The target was a 4Fe-4S Mo/W bis-MGD-type domain-containing protein from Bacillota.

Target sequence: MMEKELICVNCPVGCRLTAVIEDGRVISVEGNRCPRGKAYAETECIRPMRILTTTVRITGGIHRVLPVITTAEIPLDRMADAMKLIRTVTVKAPVAAGEVIIRNLLDTGVDLAASRSMDAV

Starting nanobody (VHH), numbered sequentially along the chain: QVQLQESGGGLVQPGGSLRLSCAASGFTISEYPISWVRQAPGEGREWVSTISSGDGDPYYADSVKGRFTIARDNVKNTLYLLMDSLKSDDTAVYYCARIATRKDALQYWGQGTQVTVSS

All structures and binding outcomes here were predicted by a computer model, and none was measured.

## Step 1: Arg102

With threonine in place of Arg102 in CDR3, the nanobody was predicted to bind far more weakly. The arginine had formed a salt bridge with target Glu99, hydrogen-bonded to the backbone of Lys92 and Pro94, and rested against Val91, while its main chain bonded to Ile101 and Arg103. The variant could not be placed reliably on the target. Threonine probably lacked the reach and charge for this loop site, and the starting sequence remained the working design.

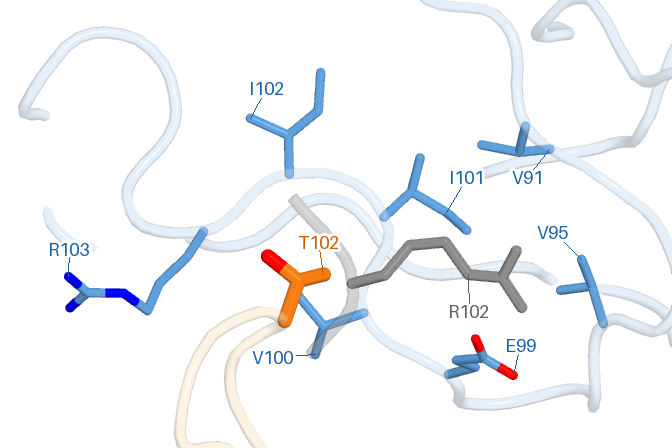
Threonine (orange) in place of Arg102 (gray), with target residues in blue, including Val91, Glu99 and Ile101. Each close-up shows one of several predicted models, with close polar atoms joined by dashes; only those that persist from model to model count as bonds in the text.

## Step 2: Thr101 and Leu106

Valine in place of Thr101, together with arginine in place of Leu106, came out far ahead in the prediction. Like the threonine, Val101 lay against target Val89, but it offered that nonpolar side chain a methyl where there had been a hydroxyl. Binder position 106 had no consistent target contact before or after, and several CDR3 contacts with target Arg103 dropped away. The valine looked the likelier cause, though this step alone could not separate the mutations. Both entered the working design.

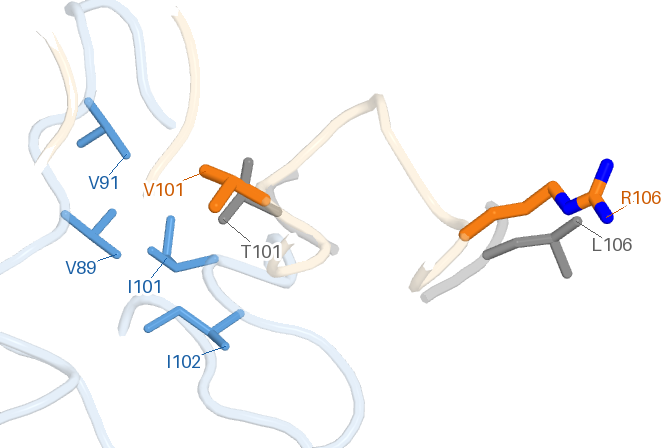
Valine in place of Thr101 and arginine in place of Leu106, with target Val89, Val91, Ile101 and Ile102.

## Step 3: Ser35

Methionine in place of Ser35 in CDR1 fell behind the working design in the prediction and was dropped. Either side chain only grazed target Leu85. Binder Gln107 gained a hydrogen bond to the backbone of target Asn104, but binder Thr50 lost its packing against Leu85. The larger residue may have disturbed its neighbours without adding useful contact itself.

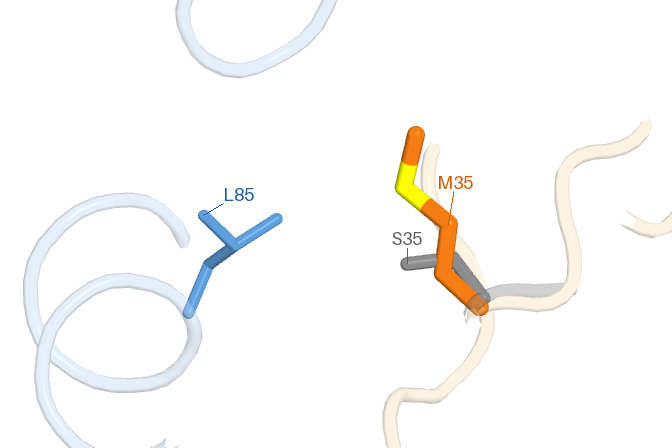
Methionine in place of Ser35, beside target Leu85.

## Step 4: Tyr59

Predicted binding was much weaker with histidine in place of Tyr59 in CDR2. Tyrosine had lain across both Arg87 and Thr88 on the target helix, whereas histidine reached only Thr88. The smaller, more polar ring apparently covered the helix less well, so tyrosine stayed.

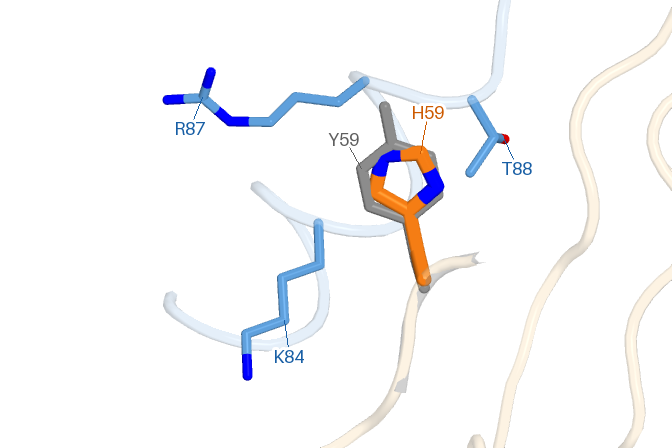
Histidine in place of Tyr59, with target Lys84, Arg87 and Thr88.

## Step 5: Pro33 and Arg102

This step combined leucine in place of Pro33 with histidine in place of Arg102, and it came out far behind in the prediction. The proline had sat against target Thr88 and Val89, and the arginine had tied CDR3 to Glu99 and the surrounding target loop. No dependable bound structure emerged. Losing the arginine could have been enough, given step 1, but the two effects were not separated. Neither mutation was kept.

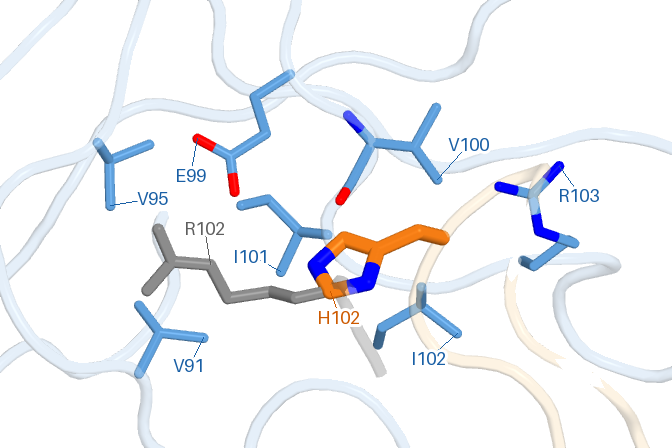
Histidine in place of Arg102, overlaid on the earlier design's pose, near target Val91, Glu99 and Ile101.

## Step 6: Ala100

Glycine in place of Ala100 was predicted to bind more weakly. The alanine had shared a main-chain hydrogen bond with target Arg103, while glycine only brushed Ile101, Ile102 and Arg103. Binder Ala105 and Gln107 picked up contacts around target Arg103 and Asn104, and binder Arg45 lost its packing against target Asp107. Glycine can form the same backbone bond, so its flexibility may have been the problem. Alanine was retained.

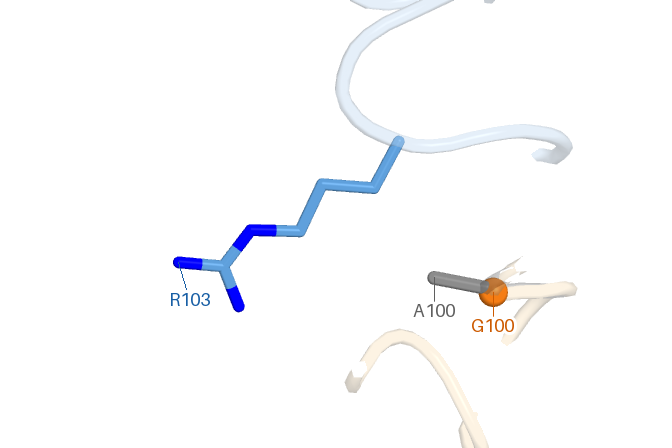
Glycine in place of Ala100, next to target Arg103.

## Step 7: Pro33 and Val101

Glutamate in place of Pro33 and alanine in place of Val101 together put the design far behind in the prediction. Both original residues had touched target Val89, and the proline also met Thr88. The model found no convincing placement for the variant. A charge beside a nonpolar patch and a smaller side chain over it were both plausible causes, and the pair was discarded.

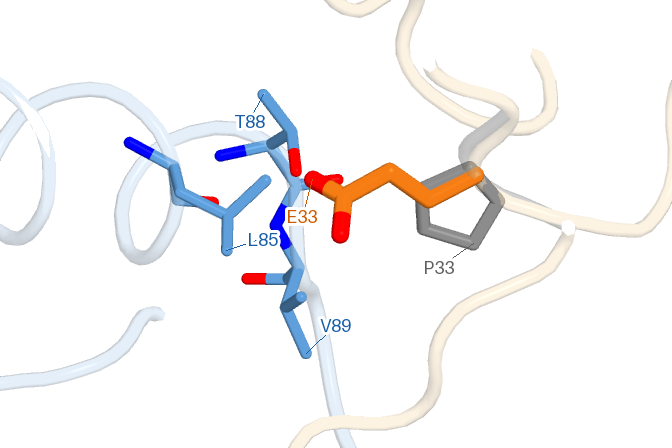
Glutamate in place of Pro33, overlaid on the earlier design's pose, with target Leu85, Thr88 and Val89.

## Step 8: Ser53

Aspartate in place of Ser53 in CDR2 weakened predicted binding and was not adopted. Serine and aspartate each made only glancing contact with target Thr88, so the contacts did not explain the loss.

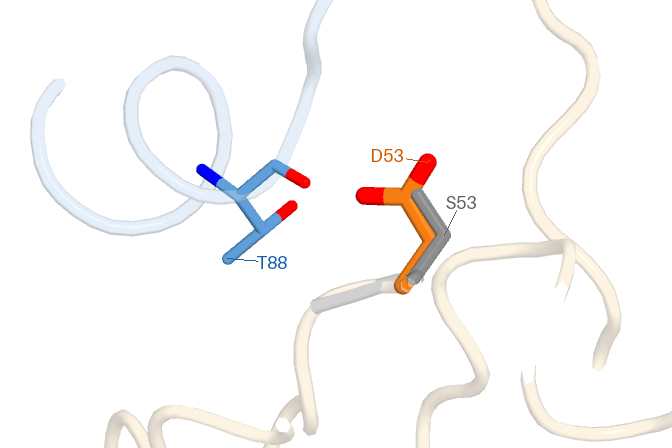
Aspartate in place of Ser53, near target Thr88.

## Step 9: Arg102

The variant with serine in place of Arg102 came out far behind in the prediction. Serine preserved the main-chain hydrogen bond with target Ile101. It gave up the salt bridge to Glu99, the bonds to the Lys92 and Pro94 backbone, and the packing against Val91 and Ile101. This suggested that backbone pairing alone was insufficient and that much of the position's value lay in the long, charged side chain. Arginine stayed.

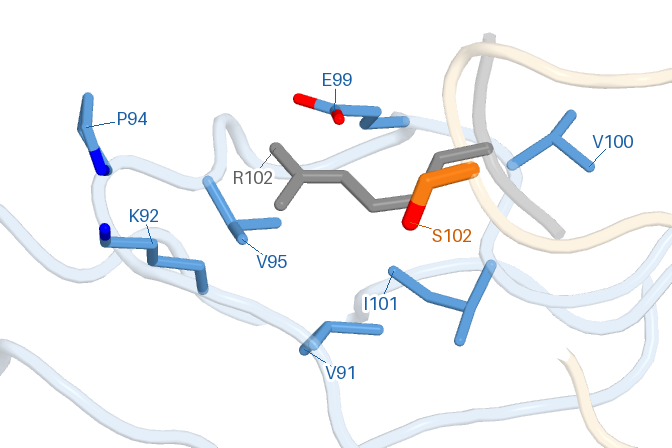
Serine in place of Arg102, with target Val91, Lys92, Pro94, Glu99 and Ile101.

## Step 10: Ile99

With valine in place of Ile99, the nanobody was predicted to bind more tightly, and the mutation joined the working design. Isoleucine had pressed against target Leu85, whereas valine, one carbon smaller, sat lightly among Leu85, Val89 and Ile102. The contacts offered no clear reason for the gain, although less bulk may have let CDR3 settle more comfortably.

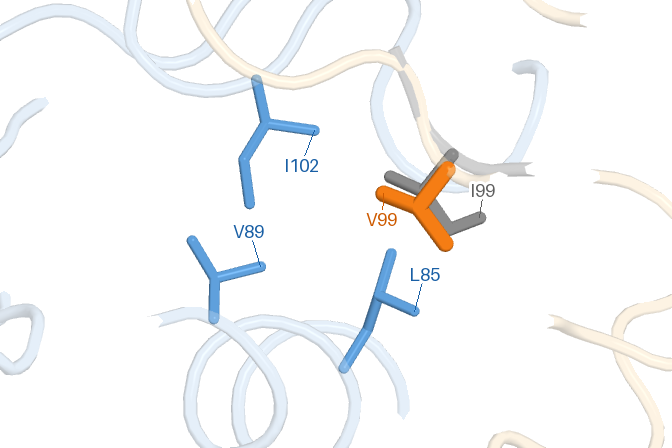
Valine in place of Ile99, with target Leu85, Val89 and Ile102.

## Step 11: Pro33

Glycine in place of Pro33 gave much weaker predicted binding. The proline ring had fitted against target Thr88 and Val89, and glycine made no lasting contact with the target. Removing the ring took away that packing surface and probably loosened CDR1 as well. The working design kept its proline.

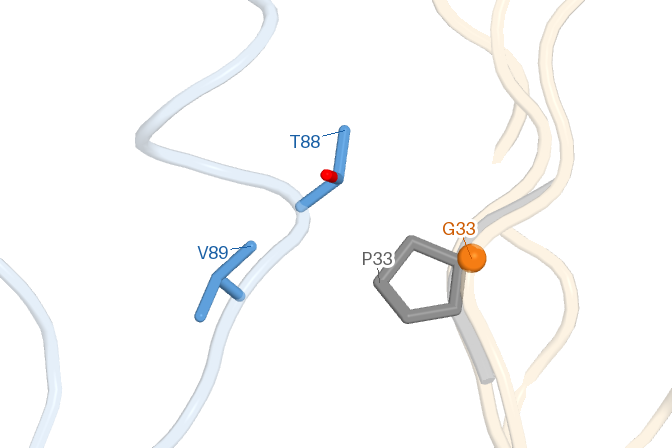
Glycine in place of Pro33, beside target Thr88 and Val89.

## Step 12: Val101

Threonine in place of Val101, a return to the starting residue, came out far behind in the prediction. Both side chains contacted target Val89, and binder Arg102 even gained packing against target Glu99. As valine and threonine are similar in shape, the likely cost was a hydroxyl in nonpolar surroundings. Binder Arg106 was still present, so this step isolated the valine's value and supported its role in step 2. Valine was kept.

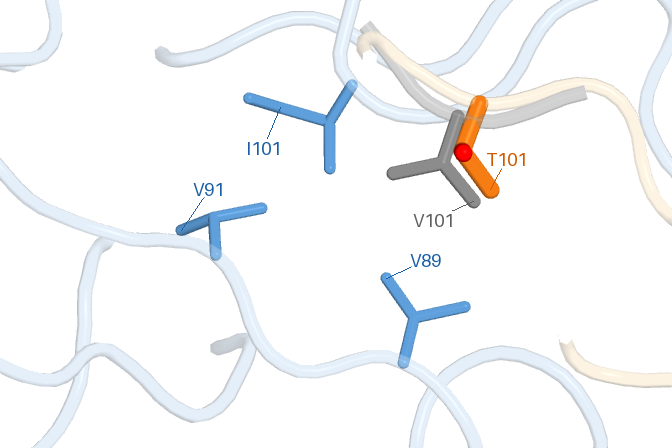
Threonine in place of Val101, with target Val89, Val91 and Ile101.

## Step 13: Ser53 and Tyr59

Pairing aspartate in place of Ser53 with lysine in place of Tyr59 left the design behind in the prediction. The aspartate skimmed target Thr88 and Thr90. Lysine lay along target Lys84, Arg87 and Thr88, as tyrosine did in the working design, but binder Pro33 lost contact with Thr88. Since the aspartate had already been unfavorable alone, the loss could not be pinned on lysine. Neither was carried forward.

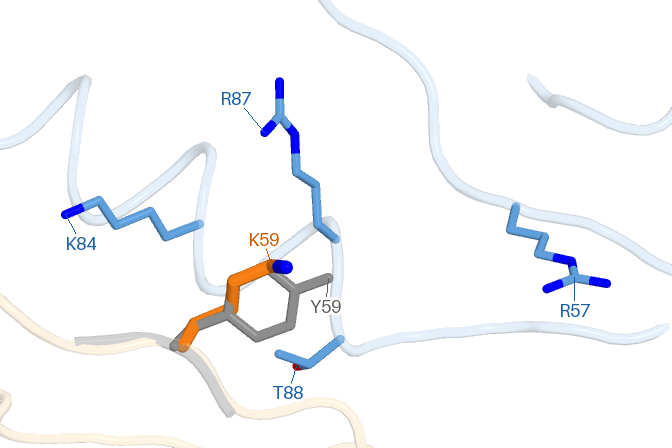
Lysine in place of Tyr59, with target Arg57, Lys84, Arg87 and Thr88.

## Step 14: Val101

Asparagine in place of Val101 was predicted to bind far more weakly and was set aside. Valine had covered target Val89, while the variant's position on the target was too uncertain to read contacts from. Taken with the threonine result, this pointed to a site that tolerated polar side chains poorly.

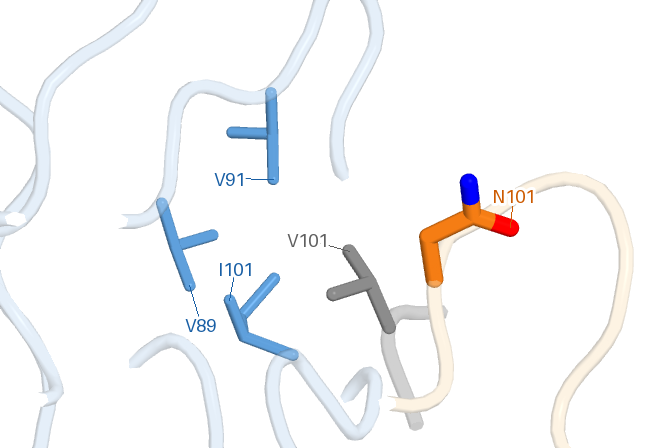
Asparagine in place of Val101, overlaid on the earlier design's pose, with target Val89, Val91 and Ile101.

## Step 15: Ala105

Leucine in place of Ala105 came out ahead in the prediction and became part of the working design. Alanine had contacted only target Arg103, and leucine extended to Val100 as well. Nearby, binder Ala100 gained packing against target Arg103, binder Gln107 met target Asn104, and binder Arg102 traded target Val91 for Val95. The longer nonpolar side chain probably helped by covering more of the target loop.

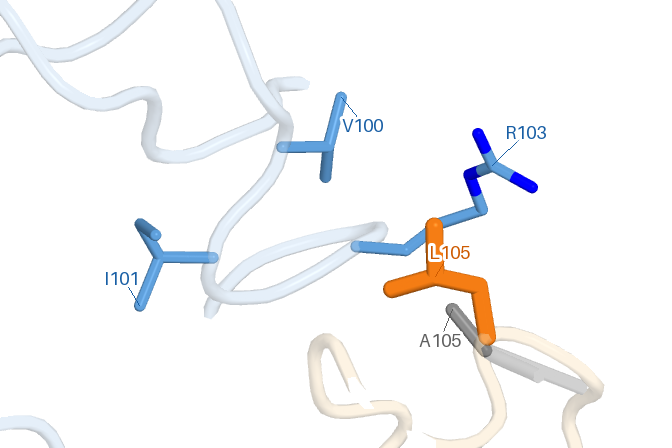
Leucine in place of Ala105, with target Val100, Ile101 and Arg103.

## Step 16: Ser52

Predicted binding weakened sharply with tyrosine in place of Ser52. Serine had sat against target Thr88, while tyrosine spread over Thr88, Val89 and Thr90 and hydrogen-bonded to Thr90. These added contacts did not account for the outcome. The ring may have been too bulky for the close approach of CDR2 to the helix. Serine remained.

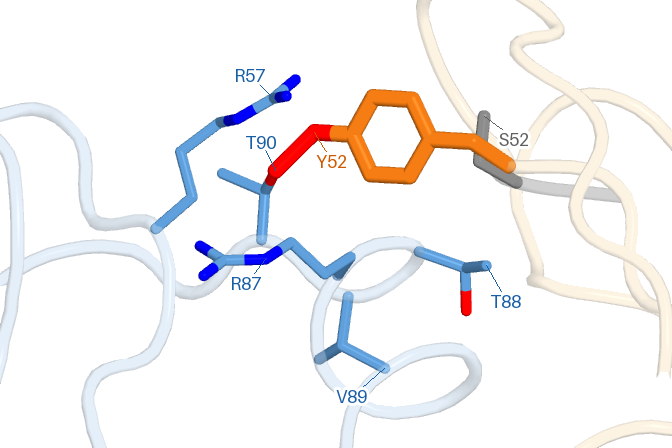
Tyrosine in place of Ser52, with target Arg57, Arg87, Thr88, Val89 and Thr90.

## Step 17: Ser52 and Leu105

Glutamine in place of both Ser52 and Leu105 came out far behind in the prediction, and neither mutation was kept. Serine had met target Thr88, and leucine had covered Val100 and Arg103. The variant yielded no trustworthy complex. Extra bulk at binder position 52, a polar group at 105, or both could have been responsible.

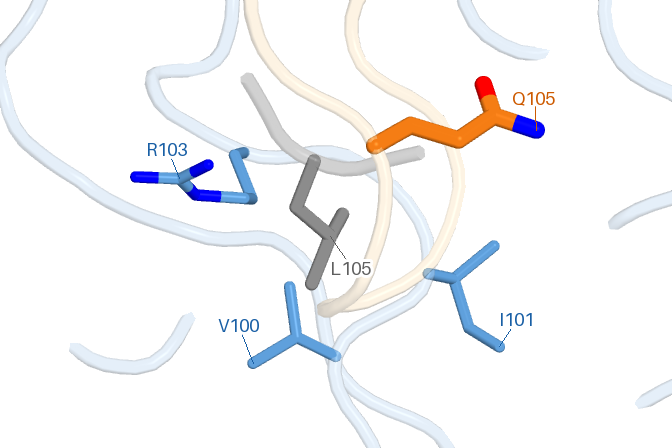
Glutamine in place of Leu105, with target Val100, Ile101 and Arg103.

## Step 18: Pro33

Leucine in place of Pro33, this time alone, was predicted to bind far more weakly and was rejected. Proline had nestled against target Thr88 and Val89, and the model could not settle on a bound arrangement with leucine. Because glycine had also fared badly, the site seemed to depend on proline's compact, rigid ring more than on nonpolar character alone.

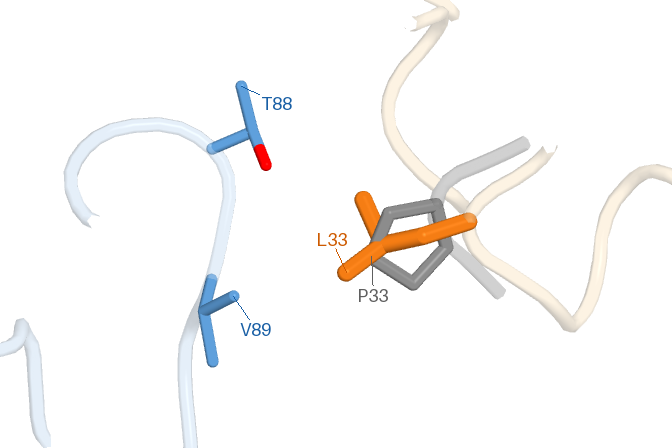
Leucine in place of Pro33, beside target Thr88 and Val89.

## The resulting design

The best design overall was the one from step 15, which was predicted to bind far more tightly than the start and had a confidently modelled interface. It carried valine in place of Ile99, valine in place of Thr101, leucine in place of Ala105 and arginine in place of Leu106.

Final sequence: QVQLQESGGGLVQPGGSLRLSCAASGFTISEYPISWVRQAPGEGREWVSTISSGDGDPYYADSVKGRFTIARDNVKNTLYLLMDSLKSDDTAVYYCARVAVRKDLRQYWGQGTQVTVSS

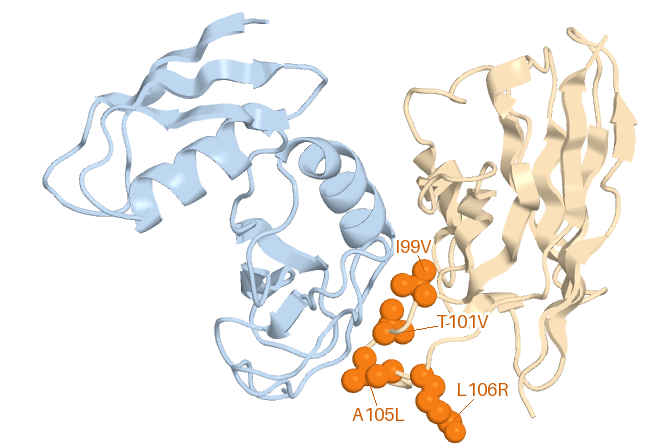
The whole final complex, with the target in pale blue, the binder in pale orange and the side chains that differ from the start as orange spheres.

## What the predictions favored

Along the target's loop region, the predictions favored a CDR3 anchored by Arg102, which reached target Glu99 and the backbone of Lys92 and Pro94. Around it they preferred nonpolar binder residues: Val101 against target Val89, Leu105 over target Val100 and Arg103, Ala100 paired with the backbone of target Arg103, and valine over isoleucine at position 99.

At the target helix, they favored compact Pro33, small Ser52 and the broad ring of Tyr59 on the binder, all meeting target Thr88. Other modelled contacts were never tested by mutation. Binder Trp47 lay against target Asp81, Lys84 and Leu106, and binder Thr50 against Leu85 and Thr88. Binder Arg45, Asp55 and Asp62 formed salt bridges with target Asp107, Arg57 and Lys84, respectively.

The binder changes most disfavored in the predictions were replacing Arg102 or Pro33, putting a polar residue at 101, adding bulk at 52 and using histidine at 59. Glycine at 100, methionine at 35 and aspartate at 53 carried smaller but clear predicted costs.